# An antibody Fv against the helices and strands of prefoldin subunit 1

Let's begin with a phenylalanine. It sat on a strand of our target, prefoldin subunit 1 from Pentapetalae, offering an aromatic surface close to a tyrosine and a lysine. Helices and a loop completed the site.

Here is the target: MATTLSSSSAAAAMADSTQSLLKQVRSHEVSIAELSALSSSRTVYQKNGNIFFRTSVQQATASEKKQLDTLKAKLQKLNPAN

And here is the starting antibody Fv: VH: EVQLVESGGGLVQPGGSLRLSCAASGFTLSDYFIHWVRQAPGKGLEWVASIFASAGDPSYADSVKGRFTISADTSKNTAYLQMNSLRAEDTAVYYCARSNFTGVVTDGSYFDYWGQGTLVTVSS VL: DIQMTQSPSSLSASVGDRVTITCRASQSISNLLAWYQQKPGKAPKLLIYSASYLQSGVPSRFSGSRSGTDFTLTISSLQPEDFATYYCQQYYSDPLTFGQGTKVEIK

Predicted structure:
Amino acid sequence: MATTLSSSSAAAAMADSTQSLLKQVRSHEVSIAELSALSSSRTVYQKNGNIFFRTSVQQATASEKKQLDTLKAKLQKLNPAN
Amino acid sequence: EVQLVESGGGLVQPGGSLRLSCAASGFTLSDYFIHWVRQAPGKGLEWVASIFASAGDPSYADSVKGRFTISADTSKNTAYLQMNSLRAEDTAVYYCARSNFTGVVTDGSYFDYWGQGTLVTVSS
Amino acid sequence: DIQMTQSPSSLSASVGDRVTITCRASQSISNLLAWYQQKPGKAPKLLIYSASYLQSGVPSRFSGSRSGTDFTLTISSLQPEDFATYYCQQYYSDPLTFGQGTKVEIK
């Protein structure tokens, strides 16, 4: 009874975490694809905390790729059969 | 819930002025480029102006440069379009829209949320 | 300025038909193209971004593709609620520009 409820609650929490990570992966994939189309001389802004920082297309792309790799690693932990 | 609500449209004579407001809720306006896009009756869509409030980075379509000013008040989470020297060809529904945000902000993007628009009619 | 040329300007189709709308850019815009749906009296609604990515909440019967400067919006099985005008938009360079629209009517 209590074990069943805990197991059901844990399964729902894992599904929510997976959906959240998939949305973040998509967001970074889109960002990388769009940055790749921009001129390297173009100025972009990135948010860190509550402040936007000027950066380059090259630096923003590298940052997005690093974040994407981190998120993909988290997804592999949630789906070890992969 | 992300919402954009335009107001301030109306009937005005040629040469007159109007100020449109775009009240944002469900997100911080200064995190996004905010845009004005207009649609003349029975016609297509025309980009008018954009601003990124955190950098104060406005841009304008050639058809409105020198006559229109886009601005933002971050304390009210609201963008504005000041329209001066209005002409008959400025008659349109004016939509407020925001760019998608992914942690990186650039001056060119697509519009993931739109308001319902406000009608501006410039007529004698 | 980058001109976006949509075709056809209008079409009529039956429920269940496969519908294809084309948008051609006057120069390379990479994959920086969006598609919008607009119903009468309503604001445009984003369907597709980055040429081929489906916006959240949009039915999977909508898809987008790119071949060079030609972009295609496909509705795999037209539904009665798909009666609307469709616009493409490039966001490669300023000024942001839209196609002239394609009106889809259901027979």

Every structure and binding outcome here was computed, and none was checked by experiment. Numbering runs sequentially along each chain, and antibody residues are labelled heavy or light. Each design was built on the baseline, the best sequence up to that point.

## CDR-H3 and the helical face

Here's the takeaway for heavy T102→N/G103→D with light S50→M/Y91→K: predicted binding deteriorated. Heavy T102 had rested against target S27, heavy G103 had paired its backbone with target K47, and light Y91 had hydrogen-bonded to target E34. The model could not place the variant reliably, so the cause stayed unclear.

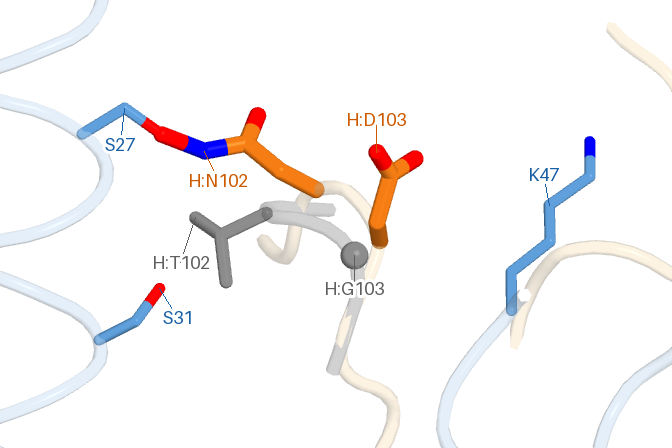
Heavy G103→D/T102→N near target S27, S31 and K47, with old side chains gray, new ones orange and target residues blue. Only one of the repeated predictions is pictured each time, with dashes for its possible hydrogen bonds; a bond that most other predictions lack is treated as absent in the text.

The affinity of the heavy S30→G/T106→V/F111→L plus light D94→S variant probably rose above the baseline. Heavy T106 had only grazed target L38 and V44, whereas valine packed against L38. Trading a hydroxyl for a methyl plausibly suited that greasy neighbor, although the other substitutions, with little or no target contact, may have contributed. All four were carried forward.

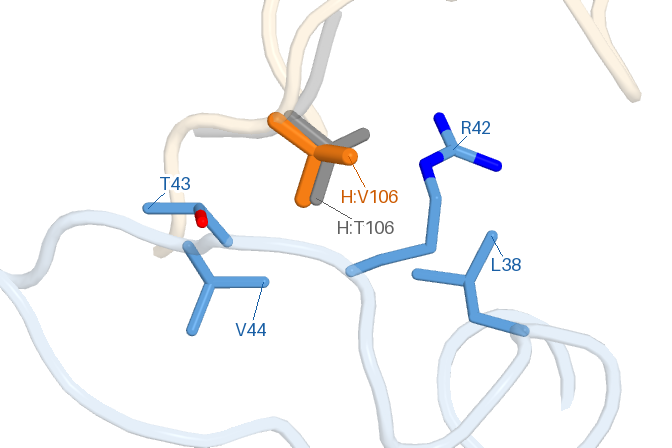
Heavy T106→V beside target L38, R42, T43 and V44.

Predicted affinity after heavy A55→I/G103→R with light S50→L was essentially unchanged. Heavy I55 kept the contact with target Y45. The arginine reached far beyond the glycine, hydrogen-bonding to target S27, H28 and S31 and forming a salt bridge with E64. But light L50 traded a hydrogen bond to target E34 for packing, and light Y91 lost its bond to E34 too. Gains and losses may have cancelled, and the baseline stayed.

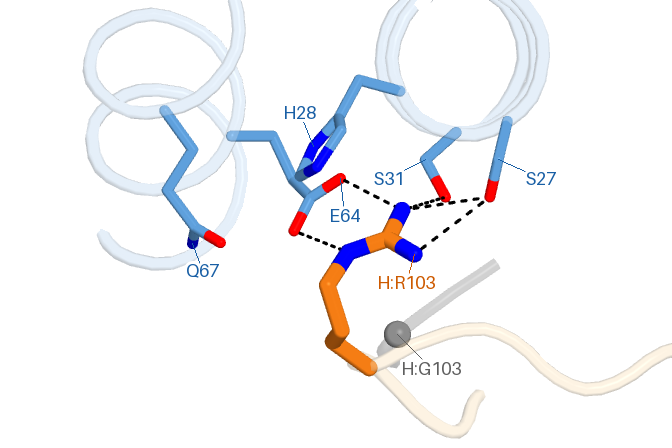
Heavy G103→R with target S27, H28, S31, E64 and Q67.

## The aromatic patch and the acidic helix

According to the prediction, heavy F52→W/S54→L/Y110→D with light Y49→R made the binder no better or worse at holding the target. Tryptophan still covered target Y45 and F52, and leucine made fuller contact with target F52 than serine had. Light R49 added a salt bridge to target E34, but heavy D110 put a negative charge near that same glutamate, perhaps offsetting it. Nothing was kept.

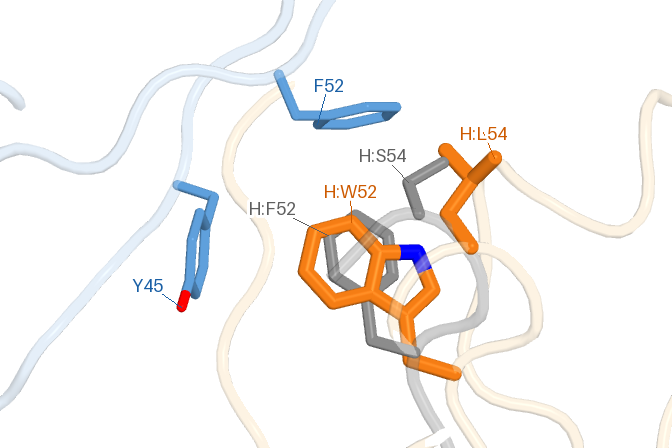
Heavy F52→W/S54→L beside target Y45 and F52.

For heavy G30→V/F101→M/V105→H, the takeaway was weaker predicted binding. Heavy V30 remained peripheral, and methionine packed on target E34, which phenylalanine had only brushed. Heavy H105 retained valine's backbone bond to target Y45 and its contact with target F52. These contacts did not explain the decline.

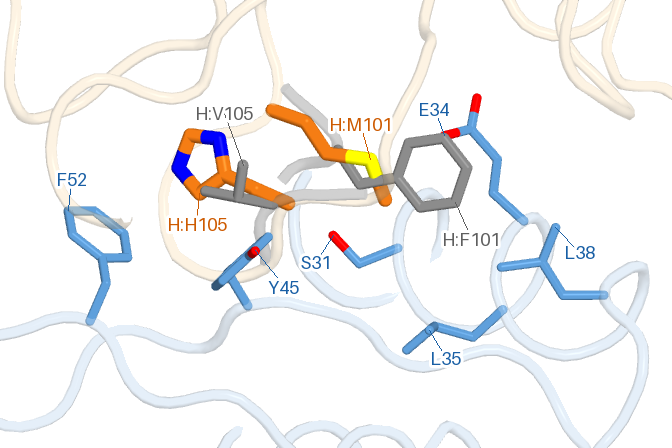
Heavy V105→H/F101→M with target S31, E34, L35, L38, Y45 and F52.

With heavy F101→I and light Y53→L/Y91→D, affinity probably sank far below the baseline. No trustworthy pose emerged. Light Y53 had lain against target R26 and V30, and light Y91 had bonded to E34. Both designs that put a charge at light 91 lost their pose, suggesting that the neutral tyrosine mattered, though neither tested it alone.

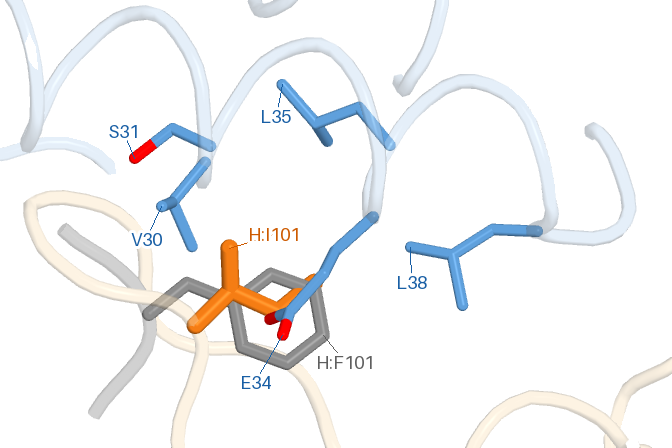
Heavy F101→I near target V30, S31, E34, L35 and L38.

Modelled affinity after heavy D31→K/T102→I was reduced. Isoleucine packed on target S27 and S31, which threonine had scarcely reached, and made a backbone hydrogen bond to S31. Meanwhile, heavy K31 replaced a salt bridge to target K47 with two positive charges side by side. That repulsion was the likelier cost.

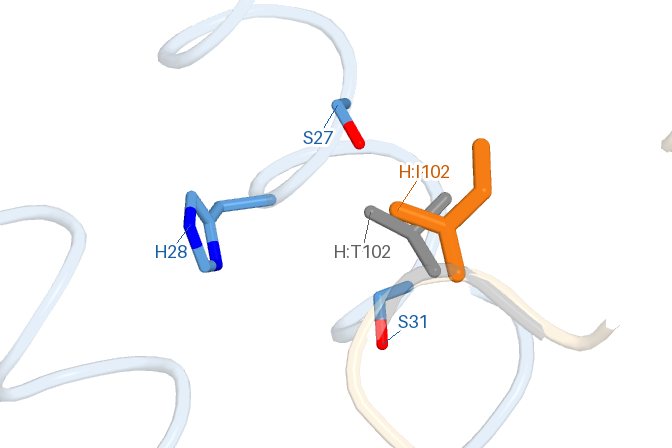
Heavy T102→I beside target S27, H28 and S31.

The prediction was that heavy D31→P with light S50→G/Y53→H/Y92→V made the binder much worse at holding the target. The original residues had supplied the salt bridge to target K47, a hydrogen bond to E34, packing on R26 and V30, and a backbone bond to R42. The variant's placement was too uncertain to say which change mattered most.

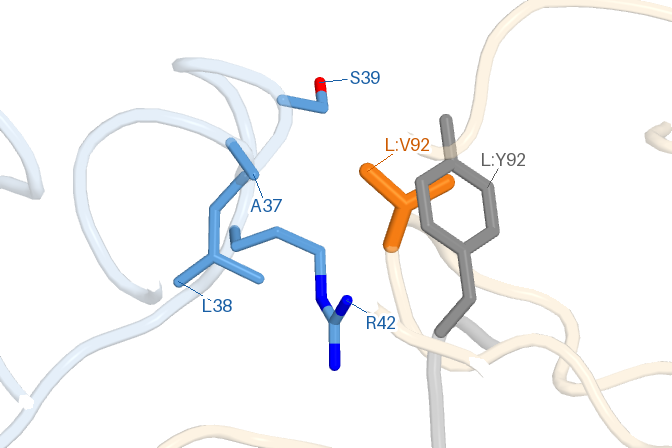
Light Y92→V near target A37, L38, S39 and R42.

## The heavy loops along the strands

Here's the takeaway for heavy F52→R/A55→G with light Y49→M: computed binding deteriorated. Arginine still lay against target Y45 and F52, and methionine against V30, but glycine gave up alanine's contact with Y45. Heavy D31 and V105 also came off target F52, and heavy D107 lost its salt bridge to R42. The cover over the aromatic patch seemed to have loosened.

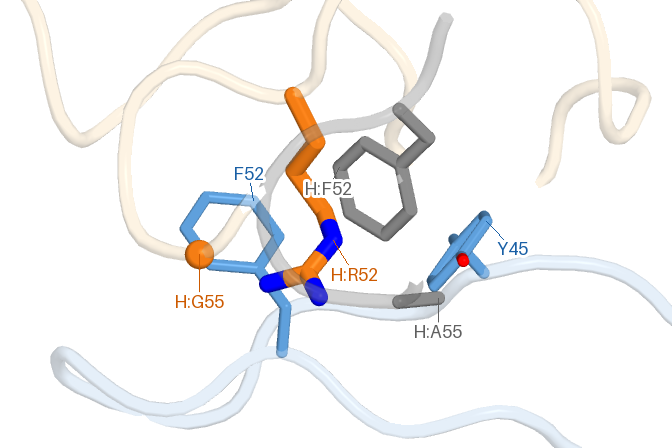
Heavy F52→R/A55→G beside target Y45 and F52.

The heavy F52→W/G103→P/V104→L/Y110→Q variant's affinity probably fell below the baseline. Tryptophan kept the aromatic contacts, and glutamine remained marginal. Leucine packed on target L35 and Q46 where valine had met E64, while heavy A55 slipped off target Y45. Proline made only glancing contacts, and its rigid ring may have constrained the loop.

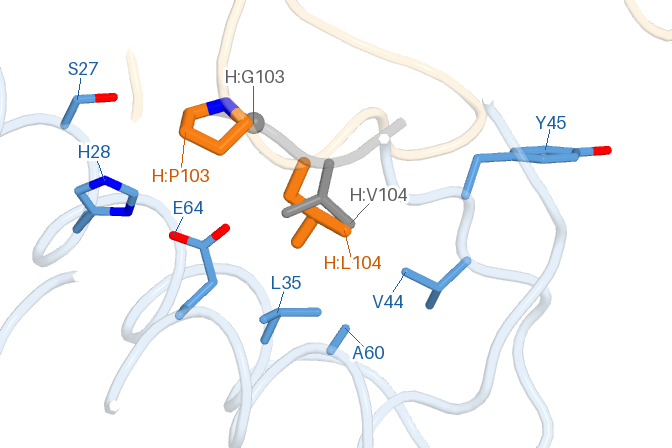
Heavy V104→L/G103→P with target S27, H28, L35, V44, Y45, A60 and E64.

Predicted affinity after heavy P58→T/F101→H was greatly improved. Histidine packed on target F52, whereas the baseline's phenylalanine had only skimmed E34. Nearby, heavy T102 gained contact with target H28 and a hydrogen bond to E64, and heavy V104 reached A60. The smaller, polar ring may have let CDR-H3 settle better, as neither methionine nor isoleucine appeared to. Heavy T58 made no steady contact, but an indirect contribution was possible. The pair became the new baseline.

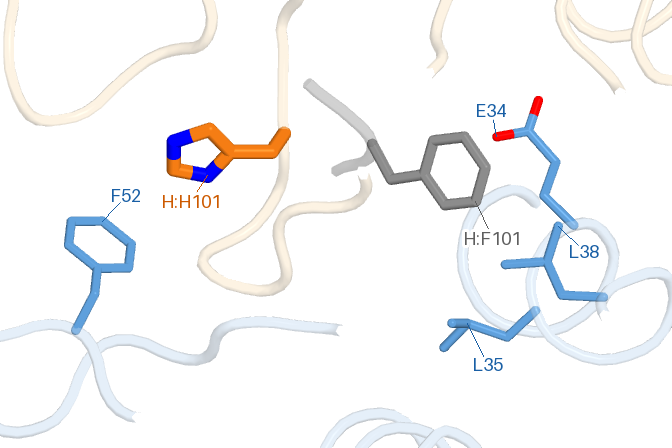
Heavy F101→H with target E34, L35, L38 and F52.

According to the model, heavy S54→G/V104→L/V105→G left the binder far worse at holding the target. Heavy G54 lost target F52. Heavy G105 kept its backbone bond to target Y45 but no longer packed on either ring. Leucine lacked valine's contacts with target Q46 and A60, and heavy T102 let go of S27, H28 and E64. Backbone pairing apparently needed side-chain packing around it.

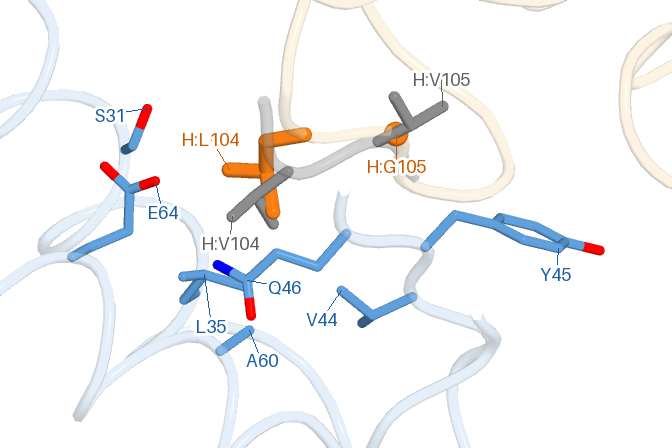
Heavy V104→L/V105→G with target S31, L35, V44, Y45, Q46, A60 and E64.

For heavy A55→P/G103→A with light N31→K, the takeaway was a sharp drop in predicted binding. Proline still touched target Y45, and lysine picked up A33. However, alanine lacked the backbone bond that heavy G103 made to target K47 in this baseline. Heavy V104 also lost target A60, and heavy D107 lost R42, although heavy D57 gained a salt bridge to R54. A shifted loop may have been responsible, but the earlier design with arginine at heavy 103 showed that a side chain there could be tolerated.

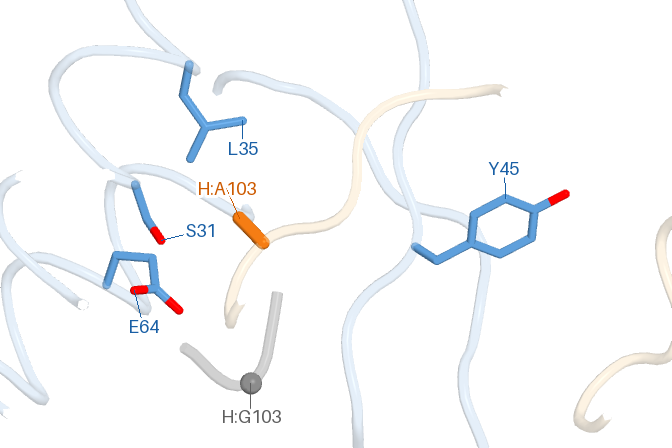
Heavy G103→A with target S31, L35, Y45 and E64, with the old binder laid onto the new pose.

## The target loop and CDR-H2

The affinity of the heavy S54→A/D107→H plus light Y92→F variant probably climbed above the baseline. Alanine preserved serine's packing on target F52, and light F92 kept the backbone bond to R42, which needed no tyrosine hydroxyl. Heavy H107 exchanged a salt bridge with R42 for a backbone hydrogen bond. Shedding polar groups may have made the interface easier to bury, but the contacts offered no clear explanation. All three substitutions were adopted.

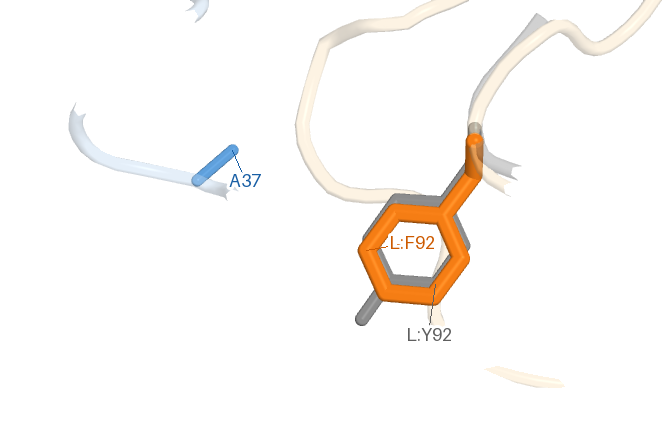
Light Y92→F near target A37.

Expected affinity after heavy A54→G/A55→N was greatly reduced. Glycine again abandoned target F52, and asparagine hardly reached Y45. Heavy V105 also lost its packing on Y45, and heavy T102 lost H28 and E64. The two alanine methyls had plausibly helped seat the heavy chain on the aromatic patch.

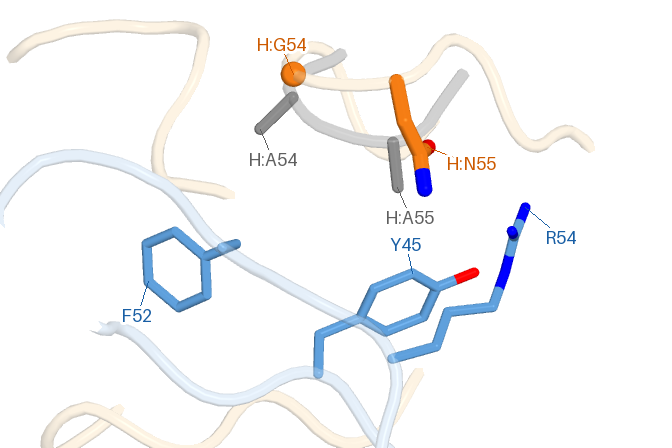
Heavy A54→G/A55→N with target Y45, F52 and R54.

## What this target wants

The best design combined heavy S30→G/S54→A/P58→T/F101→H/T106→V/D107→H/F111→L with light Y92→F/D94→S. It had a confidently modelled interface and far stronger predicted binding than the start.

Here is its sequence: VH: EVQLVESGGGLVQPGGSLRLSCAASGFTLGDYFIHWVRQAPGKGLEWVASIFAAAGDTSYADSVKGRFTISADTSKNTAYLQMNSLRAEDTAVYYCARSNHTGVVVHGSYLDYWGQGTLVTVSS VL: DIQMTQSPSSLSASVGDRVTITCRASQSISNLLAWYQQKPGKAPKLLIYSASYLQSGVPSRFSGSRSGTDFTLTISSLQPEDFATYYCQQYFSSPLTFGQGTKVEIK

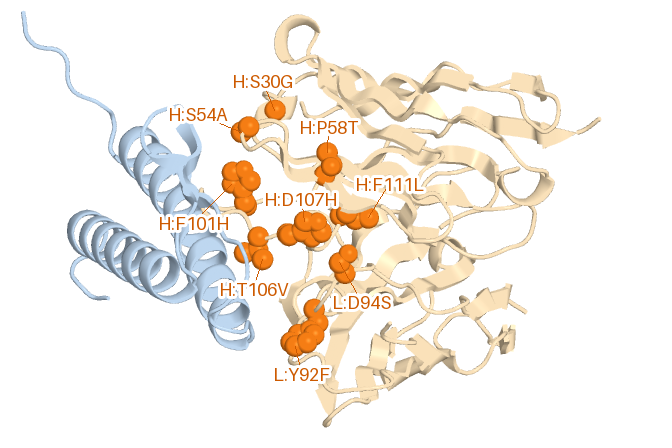
The final complex, with the target pale blue, the binder pale orange and side chains that differ from the start as orange spheres.

Because substitutions came in groups, these preferences are inferences. The predictions favored covering target Y45 and F52 with an aromatic at heavy 52, alanines at heavy 54 and 55, histidine at heavy 101 and valine at heavy 105. Larger hydrophobes at heavy 54 or 55 appeared tolerable, whereas glycine at either accompanied losses.

In CDR-H3, they favored backbone pairing from heavy G103 and V105 to target K47 and Y45. Around that pairing, heavy T102 bonded to target E64, heavy V104 fitted among L35, Q46, A60 and E64, and heavy V106 covered L38 and V44. At the edges, they favored an acid at heavy 31 facing target K47, hydrogen-bond donors at light 50 and 91 for E34, and light Y49 and Y53 over V30. Target R42 was held by backbone bonds from heavy H107 and light F92, with no salt bridge required.

The predictions argued against placing like charges near target K47 or E34, putting a charge at light 91, enlarging heavy V104 to leucine, and stripping side chains away from the aromatic patch.